# Variants of a minibinder against a response regulatory domain-containing protein

The target is a response regulatory domain-containing protein.

Target sequence: MTSDTEKMLRGDETVGPQCIFIVEDEFLVAFEMADLLEDLGFNVVGPSVHLADAMEKARTAKIDAAFLDVNLGEDKTSKPVADILRERKIPFVFVTAYDRNEISFLMSDDQVLKKPITSERLLSTLRKAFPDLEKK

Starting binder sequence: QYIPTKKEYQSEFVELAMKTRRALNPKNRLIFKAEYFKRSAEVAARIKDPREIAAEVLRGLKELHEEALARNAADQ

Predicted starting complex, target first:
Amino acid sequence: MTSDTEKMLRGDETVGPQCIFIVEDEFLVAFEMADLLEDLGFNVVGPSVHLADAMEKARTAKIDAAFLDVNLGEDKTSKPVADILRERKIPFVFVTAYDRNEISFLMSDDQVLKKPITSERLLSTLRKAFPDLEKK
Amino acid sequence: QYIPTKKEYQSEFVELAMKTRRALNPKNRLIFKAEYFKRSAEVAARIKDPREIAAEVLRGLKELHEEALARNAADQ
Repeated sequence: MTSDTEKMLRGDETVGPQCIFIVEDEFLVAFEMADLLEDLGFNVVGPSVHLADAMEKARTAKIDAAFLDVNLGEDKTSKPVADILRERKIPFVFVTAYDRNEISFLMSDDQVLKKPITSERLLSTLRKAFPDLEKK
Repeated sequence: QYIPTKKEYQSEFVELAMKTRRALNPKNRLIFKAEYFKRSAEVAARIKDPREIAAEVLRGLKELHEEALARNAADQ
């Protein structure tokens, strides 16, 4: 009880709920990712299924990090979402079944998480790609 | 497991499922996910036409949504 108060008085970097944005149009992937992230103490923004919704949230929502499925169907990709997040300086990771060399719009610094997603691989990616997030 | 391949059906699945999930407590989220798997497998075992499978799975998800909300409200 009092230890949390003492941390606040010392200017502790204790964060409020950090928000992770998910863009994913596959039910099981979206559900499993949201479960894993919430179990780790994050708030989940979305998941967004459609490109237009994803772009709107990328412009306006409170987002500390994001996971973006590369393909959104109908020959659409998450590139416009990534462009918006990059402009806002929000770190993100692309999620895909493809190899890096199959993603034509990938920039050299972009991180990729290859499907299938497991707890271990998601956690490893969070630590590597988003070092400023509070770990739980 | 079978997931509808037509984009319209897939998007509607995910939107409804995530709406349902946000409304449920953690215990009922697990039950909802388990019921979804069970009912989808039962549909896929009974129906051969992929478009009919997709339509029936979506219909079943709508029913499951209502059942899950009712269970969750009863737990409150």

All structures and binding outcomes described here are computed predictions, and none rests on an experimental measurement.

## Round 1: p.Ser11Gln

The mutation p.Ser11Gln, in helix 1 of the binder, is predicted to boost binding over the starting design. Serine rests only against target His50. Glutamine reaches along target Ser48, Val49, His50 and Asp53, hydrogen bonding to Asp53 and to the backbone of Pro47 and Val49.

The pose also shifts: binder Ala17 moves from target Phe27 to Phe31, and binder Arg21 gains a salt bridge to target Asp39. The benefit may therefore come from both longer reach and repositioning. This variant becomes the running best.

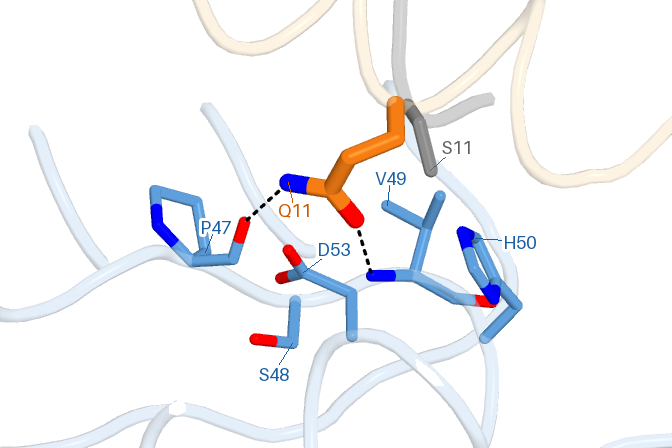
Close-up of p.Ser11Gln, with the old binder laid onto the new pose, the old side chain in gray, the new one in orange, and target Pro47, Ser48, Val49, His50 and Asp53 in blue. Here and below, any dashes link polar atoms that lie close in one sampled model; a bond that most other predictions lack is treated as absent in the text.

## Round 2: p.Arg21Ala

Further along helix 1, p.Arg21Ala is computed to be unfavorable. Arginine lies against target Phe31 and forms salt bridges with Asp35, Glu38 and Asp39, an acidic cluster on a target helix. Alanine keeps only the Phe31 contact, suggesting that the long, positively charged side chain matters here. The running best retains Arg21.

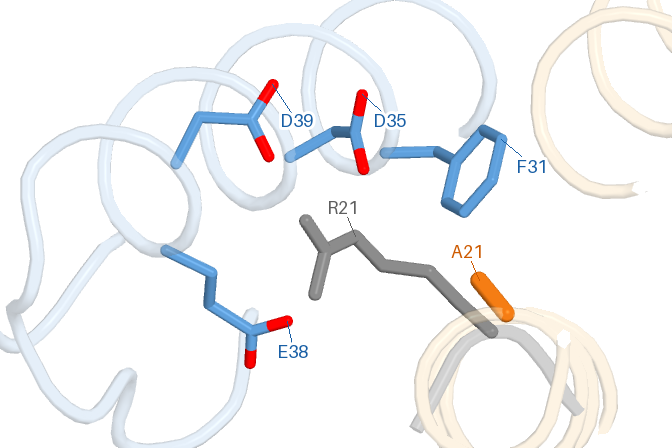
The site of p.Arg21Ala, with target Phe31, Asp35, Glu38 and Asp39.

## Round 3: p.Arg22Met

At the neighboring helix 1 position, p.Arg22Met is predicted to diminish binding. Arginine pairs with target Glu38 and hydrogen bonds to the backbone of target Val44, whereas methionine finds no lasting partner. Methionine is long and flexible but has neither a charge nor a side-chain hydrogen bond donor, which probably explains the loss. Arg22 stays.

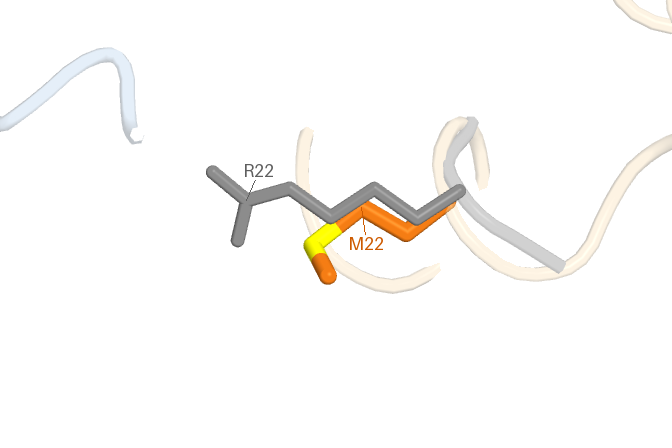
View of p.Arg22Met with the old binder laid onto the new pose and no target residue near enough to be drawn.

## Round 4: p.Arg22Phe

Introducing an aromatic ring through p.Arg22Phe is predicted to destabilize the complex. Phenylalanine only grazes target Glu38, and both the salt bridge and the hydrogen bond to the target Val44 backbone disappear. Hydrophobic bulk appears to be a poor substitute for these polar interactions, and the running best is unchanged.

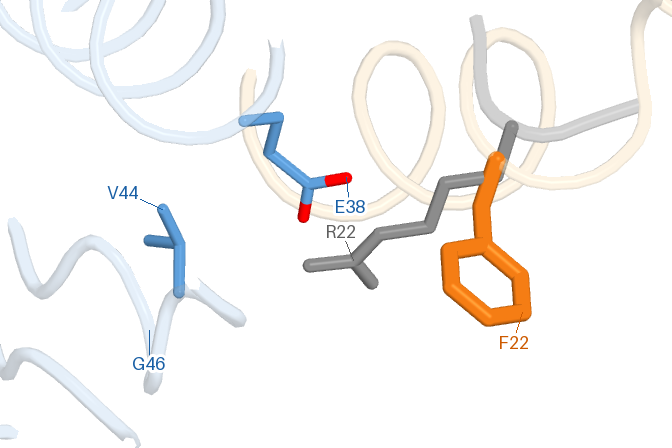
The mutation p.Arg22Phe beside target Glu38, Val44 and Gly46.

## Round 5: p.Gln11Met

With p.Gln11Met, predicted binding stays about level with the running best. Methionine gives up glutamine's hydrogen bonds and touches only target His50. Elsewhere, binder Gln10 gains hydrogen bonds to the backbone of target Asp25 and Phe27, while binder Lys7 loses its salt bridge to Asp25. These changes may offset one another, and glutamine's polar network seems dispensable. Gln11 is retained.

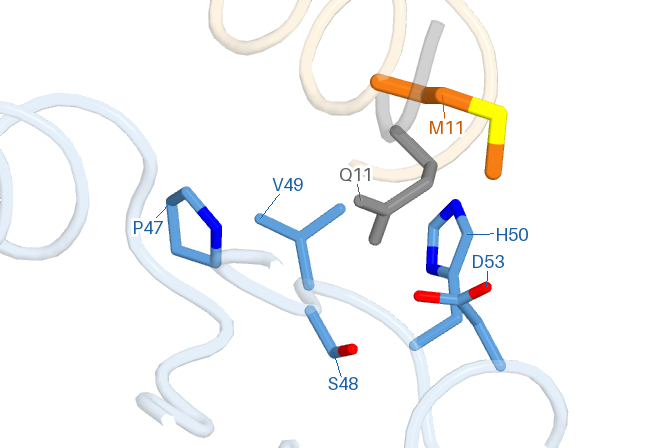
Close-up of p.Gln11Met with target Pro47, Ser48, Val49, His50 and Asp53.

## Round 6: p.Gln11His

The mutation p.Gln11His is computed to be roughly neutral. In a shifted pose, histidine hydrogen bonds to target Asp25 and His50 and lies against Val49, replacing glutamine's bonds to the loop backbone and Asp53. Binder Val14 and Ala17 both gain contact with target Phe27. The site thus seems to accept several largely uncharged side chains longer than serine. The running best keeps Gln11.

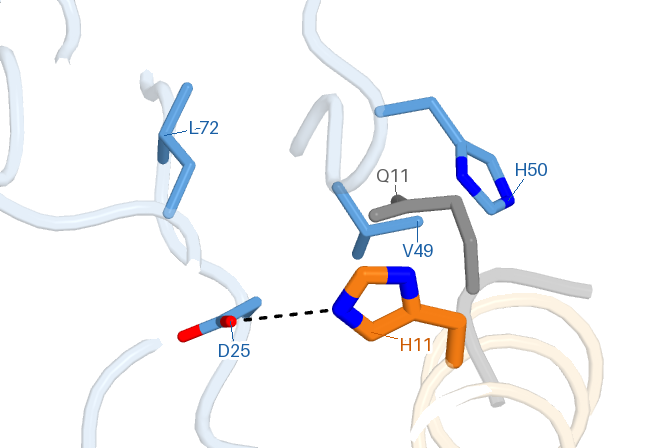
View of p.Gln11His, with the old binder laid onto the new pose, near target Asp25, Val49, His50 and Leu72.

## Round 7: p.Gln11Glu

Placing an acid at this position, p.Gln11Glu, is predicted to diminish binding. The pose shifts, and glutamate contacts only target His50, to which it hydrogen bonds. Reduced contact alone is an unlikely cause, since methionine is tolerated with the same lone partner. More plausibly, a negative charge is poorly suited to a surface bearing target Asp25 and Asp53. The mutation is not carried forward.

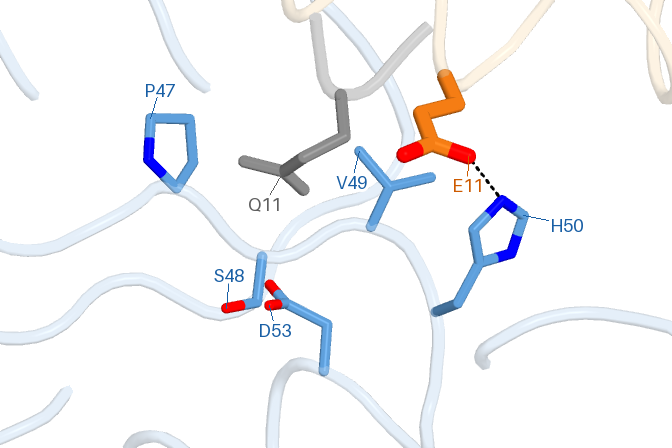
The site of p.Gln11Glu, with target Pro47, Ser48, Val49, His50 and Asp53.

## Round 8: p.Lys33His

In binder helix 2, p.Lys33His is computed to be unfavorable. Lysine lies against target Asp35 and forms a salt bridge with it. Histidine keeps the same partner but offers a hydrogen bond instead. Because histidine is mostly uncharged at neutral pH, it probably complements this acidic surface less well. Lys33 remains in the running best.

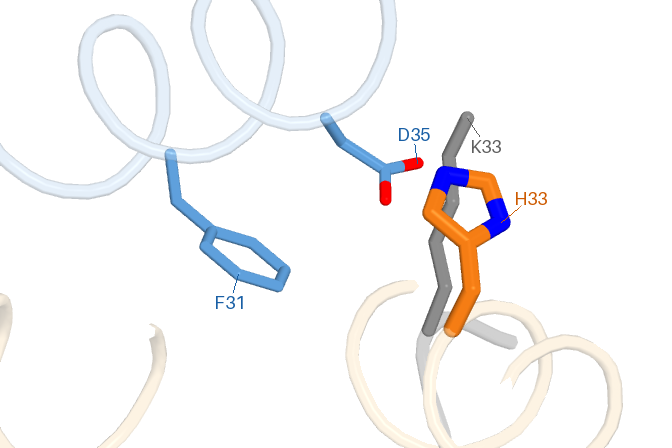
The mutation p.Lys33His beside target Phe31 and Asp35.

## Round 9: p.Gln10Val

Predicted binding is essentially unchanged by p.Gln10Val in helix 1. Glutamine rests on target Phe27, whereas the shorter valine leaves that ring and only brushes target Val49. Binder Tyr36 picks up contact with Phe27, and binder Lys33 with target Phe31, which may compensate. The running best keeps Gln10.

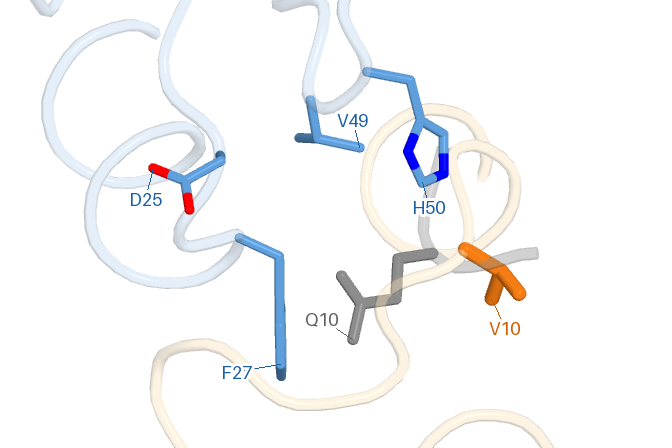
Close-up of p.Gln10Val with target Asp25, Phe27, Val49 and His50.

## Round 10: p.Arg21Tyr

The helix 1 mutation p.Arg21Tyr is predicted to destabilize the complex severely. The variant cannot be placed reliably on the target, so no contacts can be assigned to tyrosine. A rigid, neutral ring could not reproduce arginine's salt bridges to target Asp35, Glu38 and Asp39, but why it fares even worse than alanine is unresolved. Arg21 is retained.

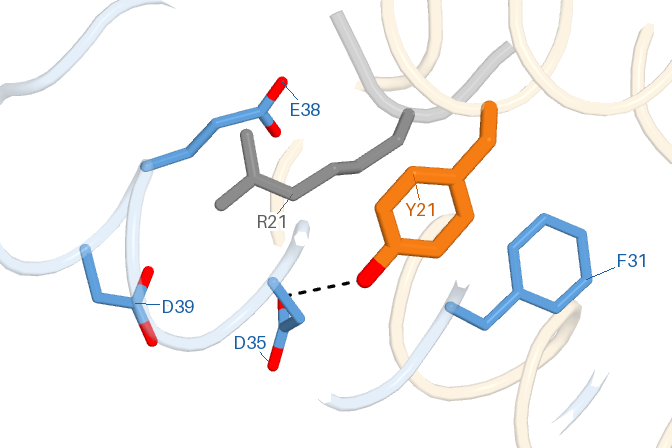
View of p.Arg21Tyr with target Phe31, Asp35, Glu38 and Asp39.

## Round 11: p.Arg22Lys

The charge-preserving mutation p.Arg22Lys is predicted to diminish binding. Lysine makes only glancing contact with target Glu38, keeping neither arginine's salt bridge nor its hydrogen bond to the target Val44 backbone. Positive charge alone appears insufficient. Arginine's longer reach and broad guanidinium group may be what lets it span both partners, and it stays in the running best.

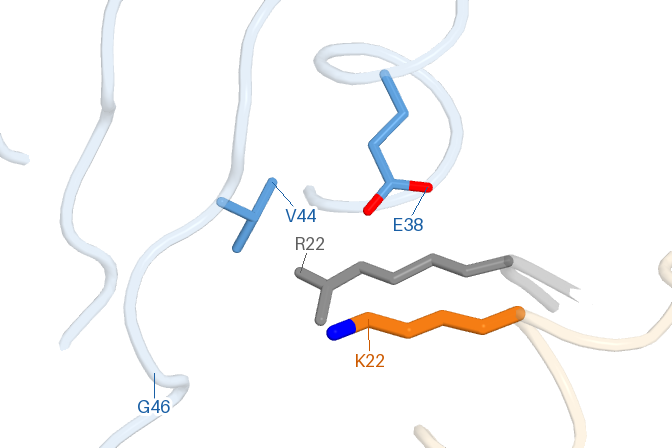
The site of p.Arg22Lys, with target Glu38, Val44 and Gly46.

## Round 12: p.Tyr36Phe

In helix 2, p.Tyr36Phe is predicted to stabilize the complex. Tyrosine contacts target Leu28 and Phe31; phenylalanine keeps both and adds Phe27. Binder Lys33 also settles against target Phe31, and binder Arg22 against target Glu38. Removing the hydroxyl probably lets the ring fit this hydrophobic patch without the cost of burying a polar group. Phe36 joins Gln11 in the running best.

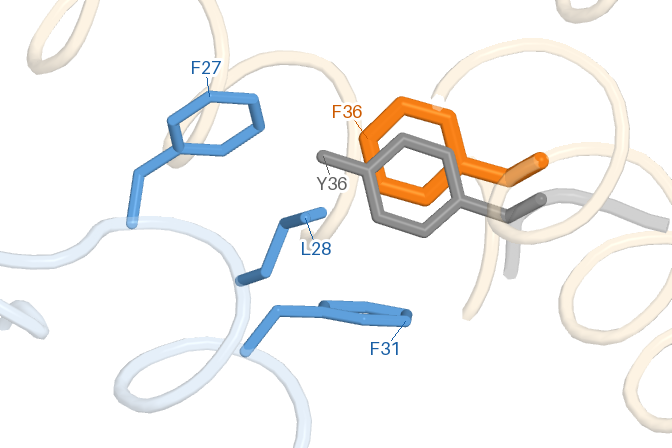
The mutation p.Tyr36Phe among target Phe27, Leu28 and Phe31.

## Round 13: p.Arg22Val

Back in helix 1, p.Arg22Val is computed to be strongly unfavorable. Valine has no persistent target contact, so arginine's links to target Glu38 and Val44 are lost. Its short, branched side chain is also less suited to a helix, which may add to the penalty seen with the other replacements here. The running best is unchanged.

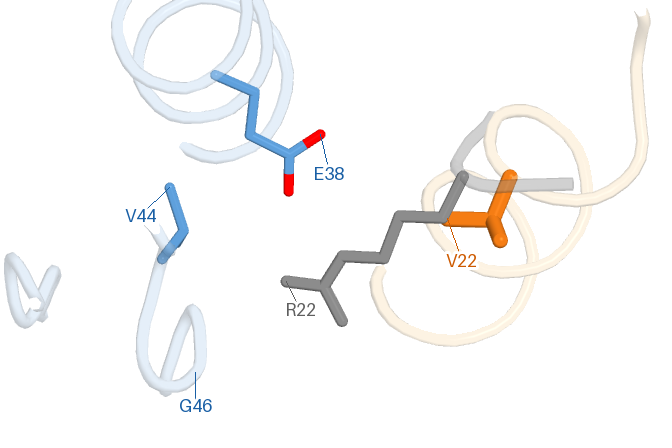
Close-up of p.Arg22Val with target Glu38, Val44 and Gly46.

## Round 14: p.Met18Ile

The mutation p.Met18Ile in helix 1 makes little difference to predicted binding. Methionine stretches across target Phe31, Ala34, Glu38 and Pro47, while isoleucine reaches only Phe31 and Pro47. Hydrophobic contact with those rings may be most of what this position contributes. Met18 is retained.

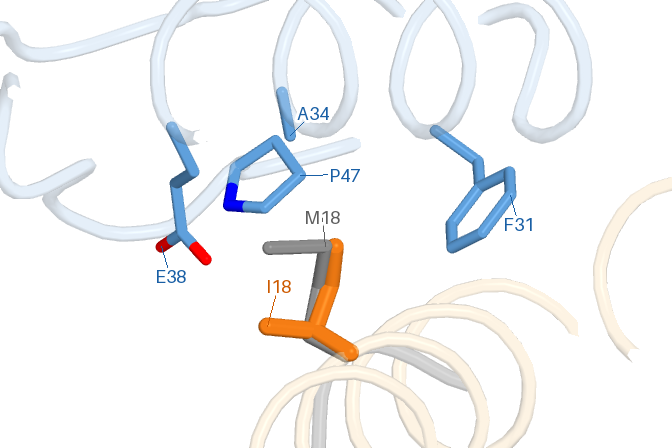
View of p.Met18Ile with target Phe31, Ala34, Glu38 and Pro47.

## Round 15: p.Phe13Ile

Also in helix 1, p.Phe13Ile is predicted to boost binding greatly. Phenylalanine has no consistent contact with the target, whereas isoleucine sits against target Phe27. Binder Gln11 gains a hydrogen bond to the target His50 backbone, and binder Lys33 a salt bridge to target Glu32, although binder Arg29 loses its pairing with target Asp39. A more compact side chain may let the surrounding interface seat better. Ile13 is carried forward in the running best.

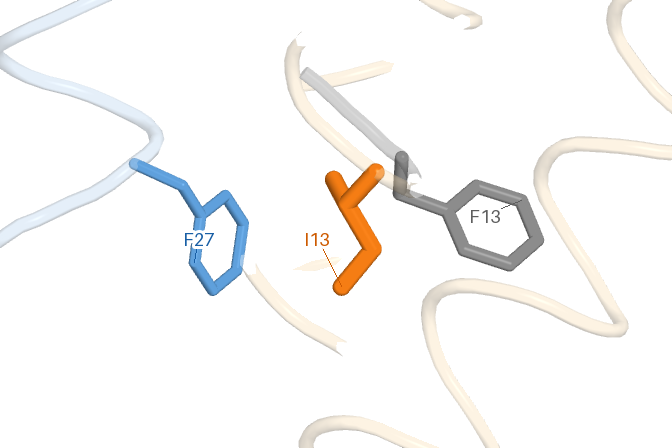
The mutation p.Phe13Ile next to target Phe27.

## Round 16: p.Ile13Thr

The computed effect of p.Ile13Thr is close to neutral. Threonine preserves isoleucine's contact with target Phe27, and binder Arg29 regains its salt bridge to target Asp39. Both isoleucine and threonine branch at the beta carbon, so compact shape may count for more here than strong hydrophobicity. The running best keeps Ile13.

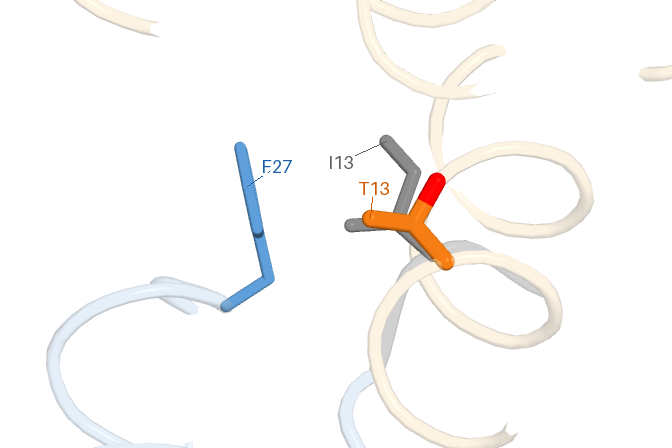
Close-up of p.Ile13Thr with target Phe27.

## Round 17: p.Ile13Tyr

At the same position, p.Ile13Tyr is predicted to diminish binding sharply. Tyrosine still touches target Phe27, but binder Gln11 loses its hydrogen bonds to target Asp53 and the His50 backbone, and binder Lys33 loses its salt bridge to target Glu32. Taken with the phenylalanine result, this suggests that a large ring here disturbs the fit elsewhere. Ile13 stays.

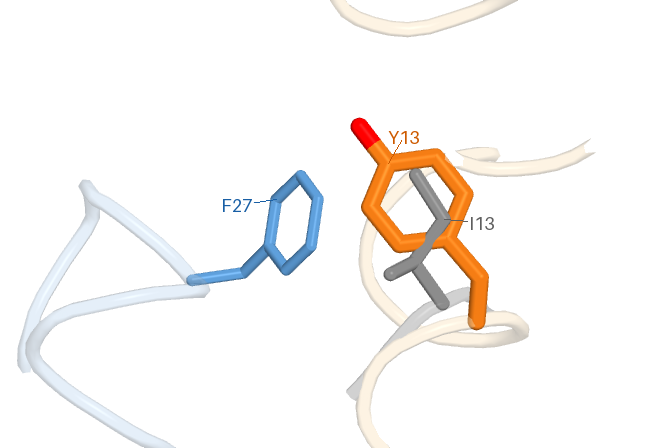
The site of p.Ile13Tyr, with target Phe27.

## Round 18: p.Gln10Asp

The helix 1 mutation p.Gln10Asp leaves the predicted stability of the complex about the same. Aspartate lies against target Phe27 as glutamine does, while binder Lys33 loses its salt bridge to target Glu32. With valine also tolerated, position 10 seems to depend little on side-chain chemistry. The mutation is not carried forward.

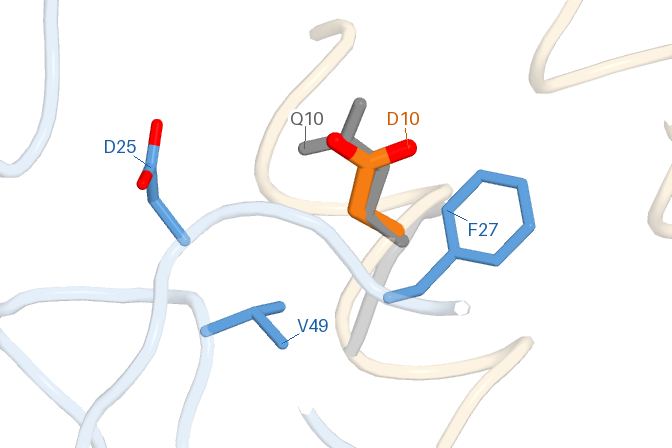
View of p.Gln10Asp with target Asp25, Phe27 and Val49.

## Overall best design and the target's preferences

The best design carries p.Ser11Gln + p.Phe13Ile + p.Tyr36Phe and is computed to be far more favorable than the starting binder.

Final binder sequence: QYIPTKKEYQQEIVELAMKTRRALNPKNRLIFKAEFFKRSAEVAARIKDPREIAAEVLRGLKELHEEALARNAADQ

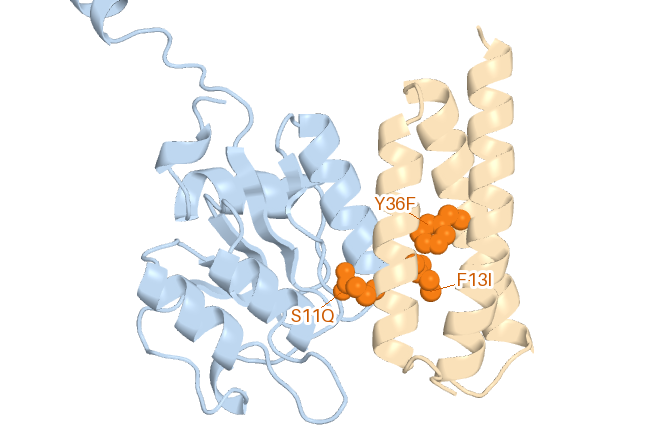
The whole final complex, with the target in pale blue, the binder in pale orange and the side chains that differ from the start as orange spheres.

The predictions favor a binder that covers the hydrophobic patch of target Phe27, Leu28 and Phe31 with well-fitting side chains. Binder position 36 does better with phenylalanine than tyrosine. Position 13 prefers compact, branched isoleucine or threonine, and the aromatic residues tried there carry a large penalty. Position 18 accepts methionine or isoleucine against target Phe31 and Pro47. Binder Ala17, Phe32 and Phe37 also line the patch in the model, but their contributions are untested.

Facing the target's acidic helix, the predictions favor long, positively charged residues. Binder Arg21 pairs with target Asp35, Glu38 and Asp39, binder Arg22 links target Glu38 to the Val44 backbone, and binder Lys33 meets target Glu32 and Asp35. Every replacement tried at these positions is computed to be unfavorable, including lysine at position 22.

Against the target loop from Pro47 to His50, the predictions favor glutamine, methionine or histidine at binder position 11, with serine and negatively charged glutamate best avoided. Neighboring position 10 appears permissive, with similar predicted binding for glutamine, valine and aspartate.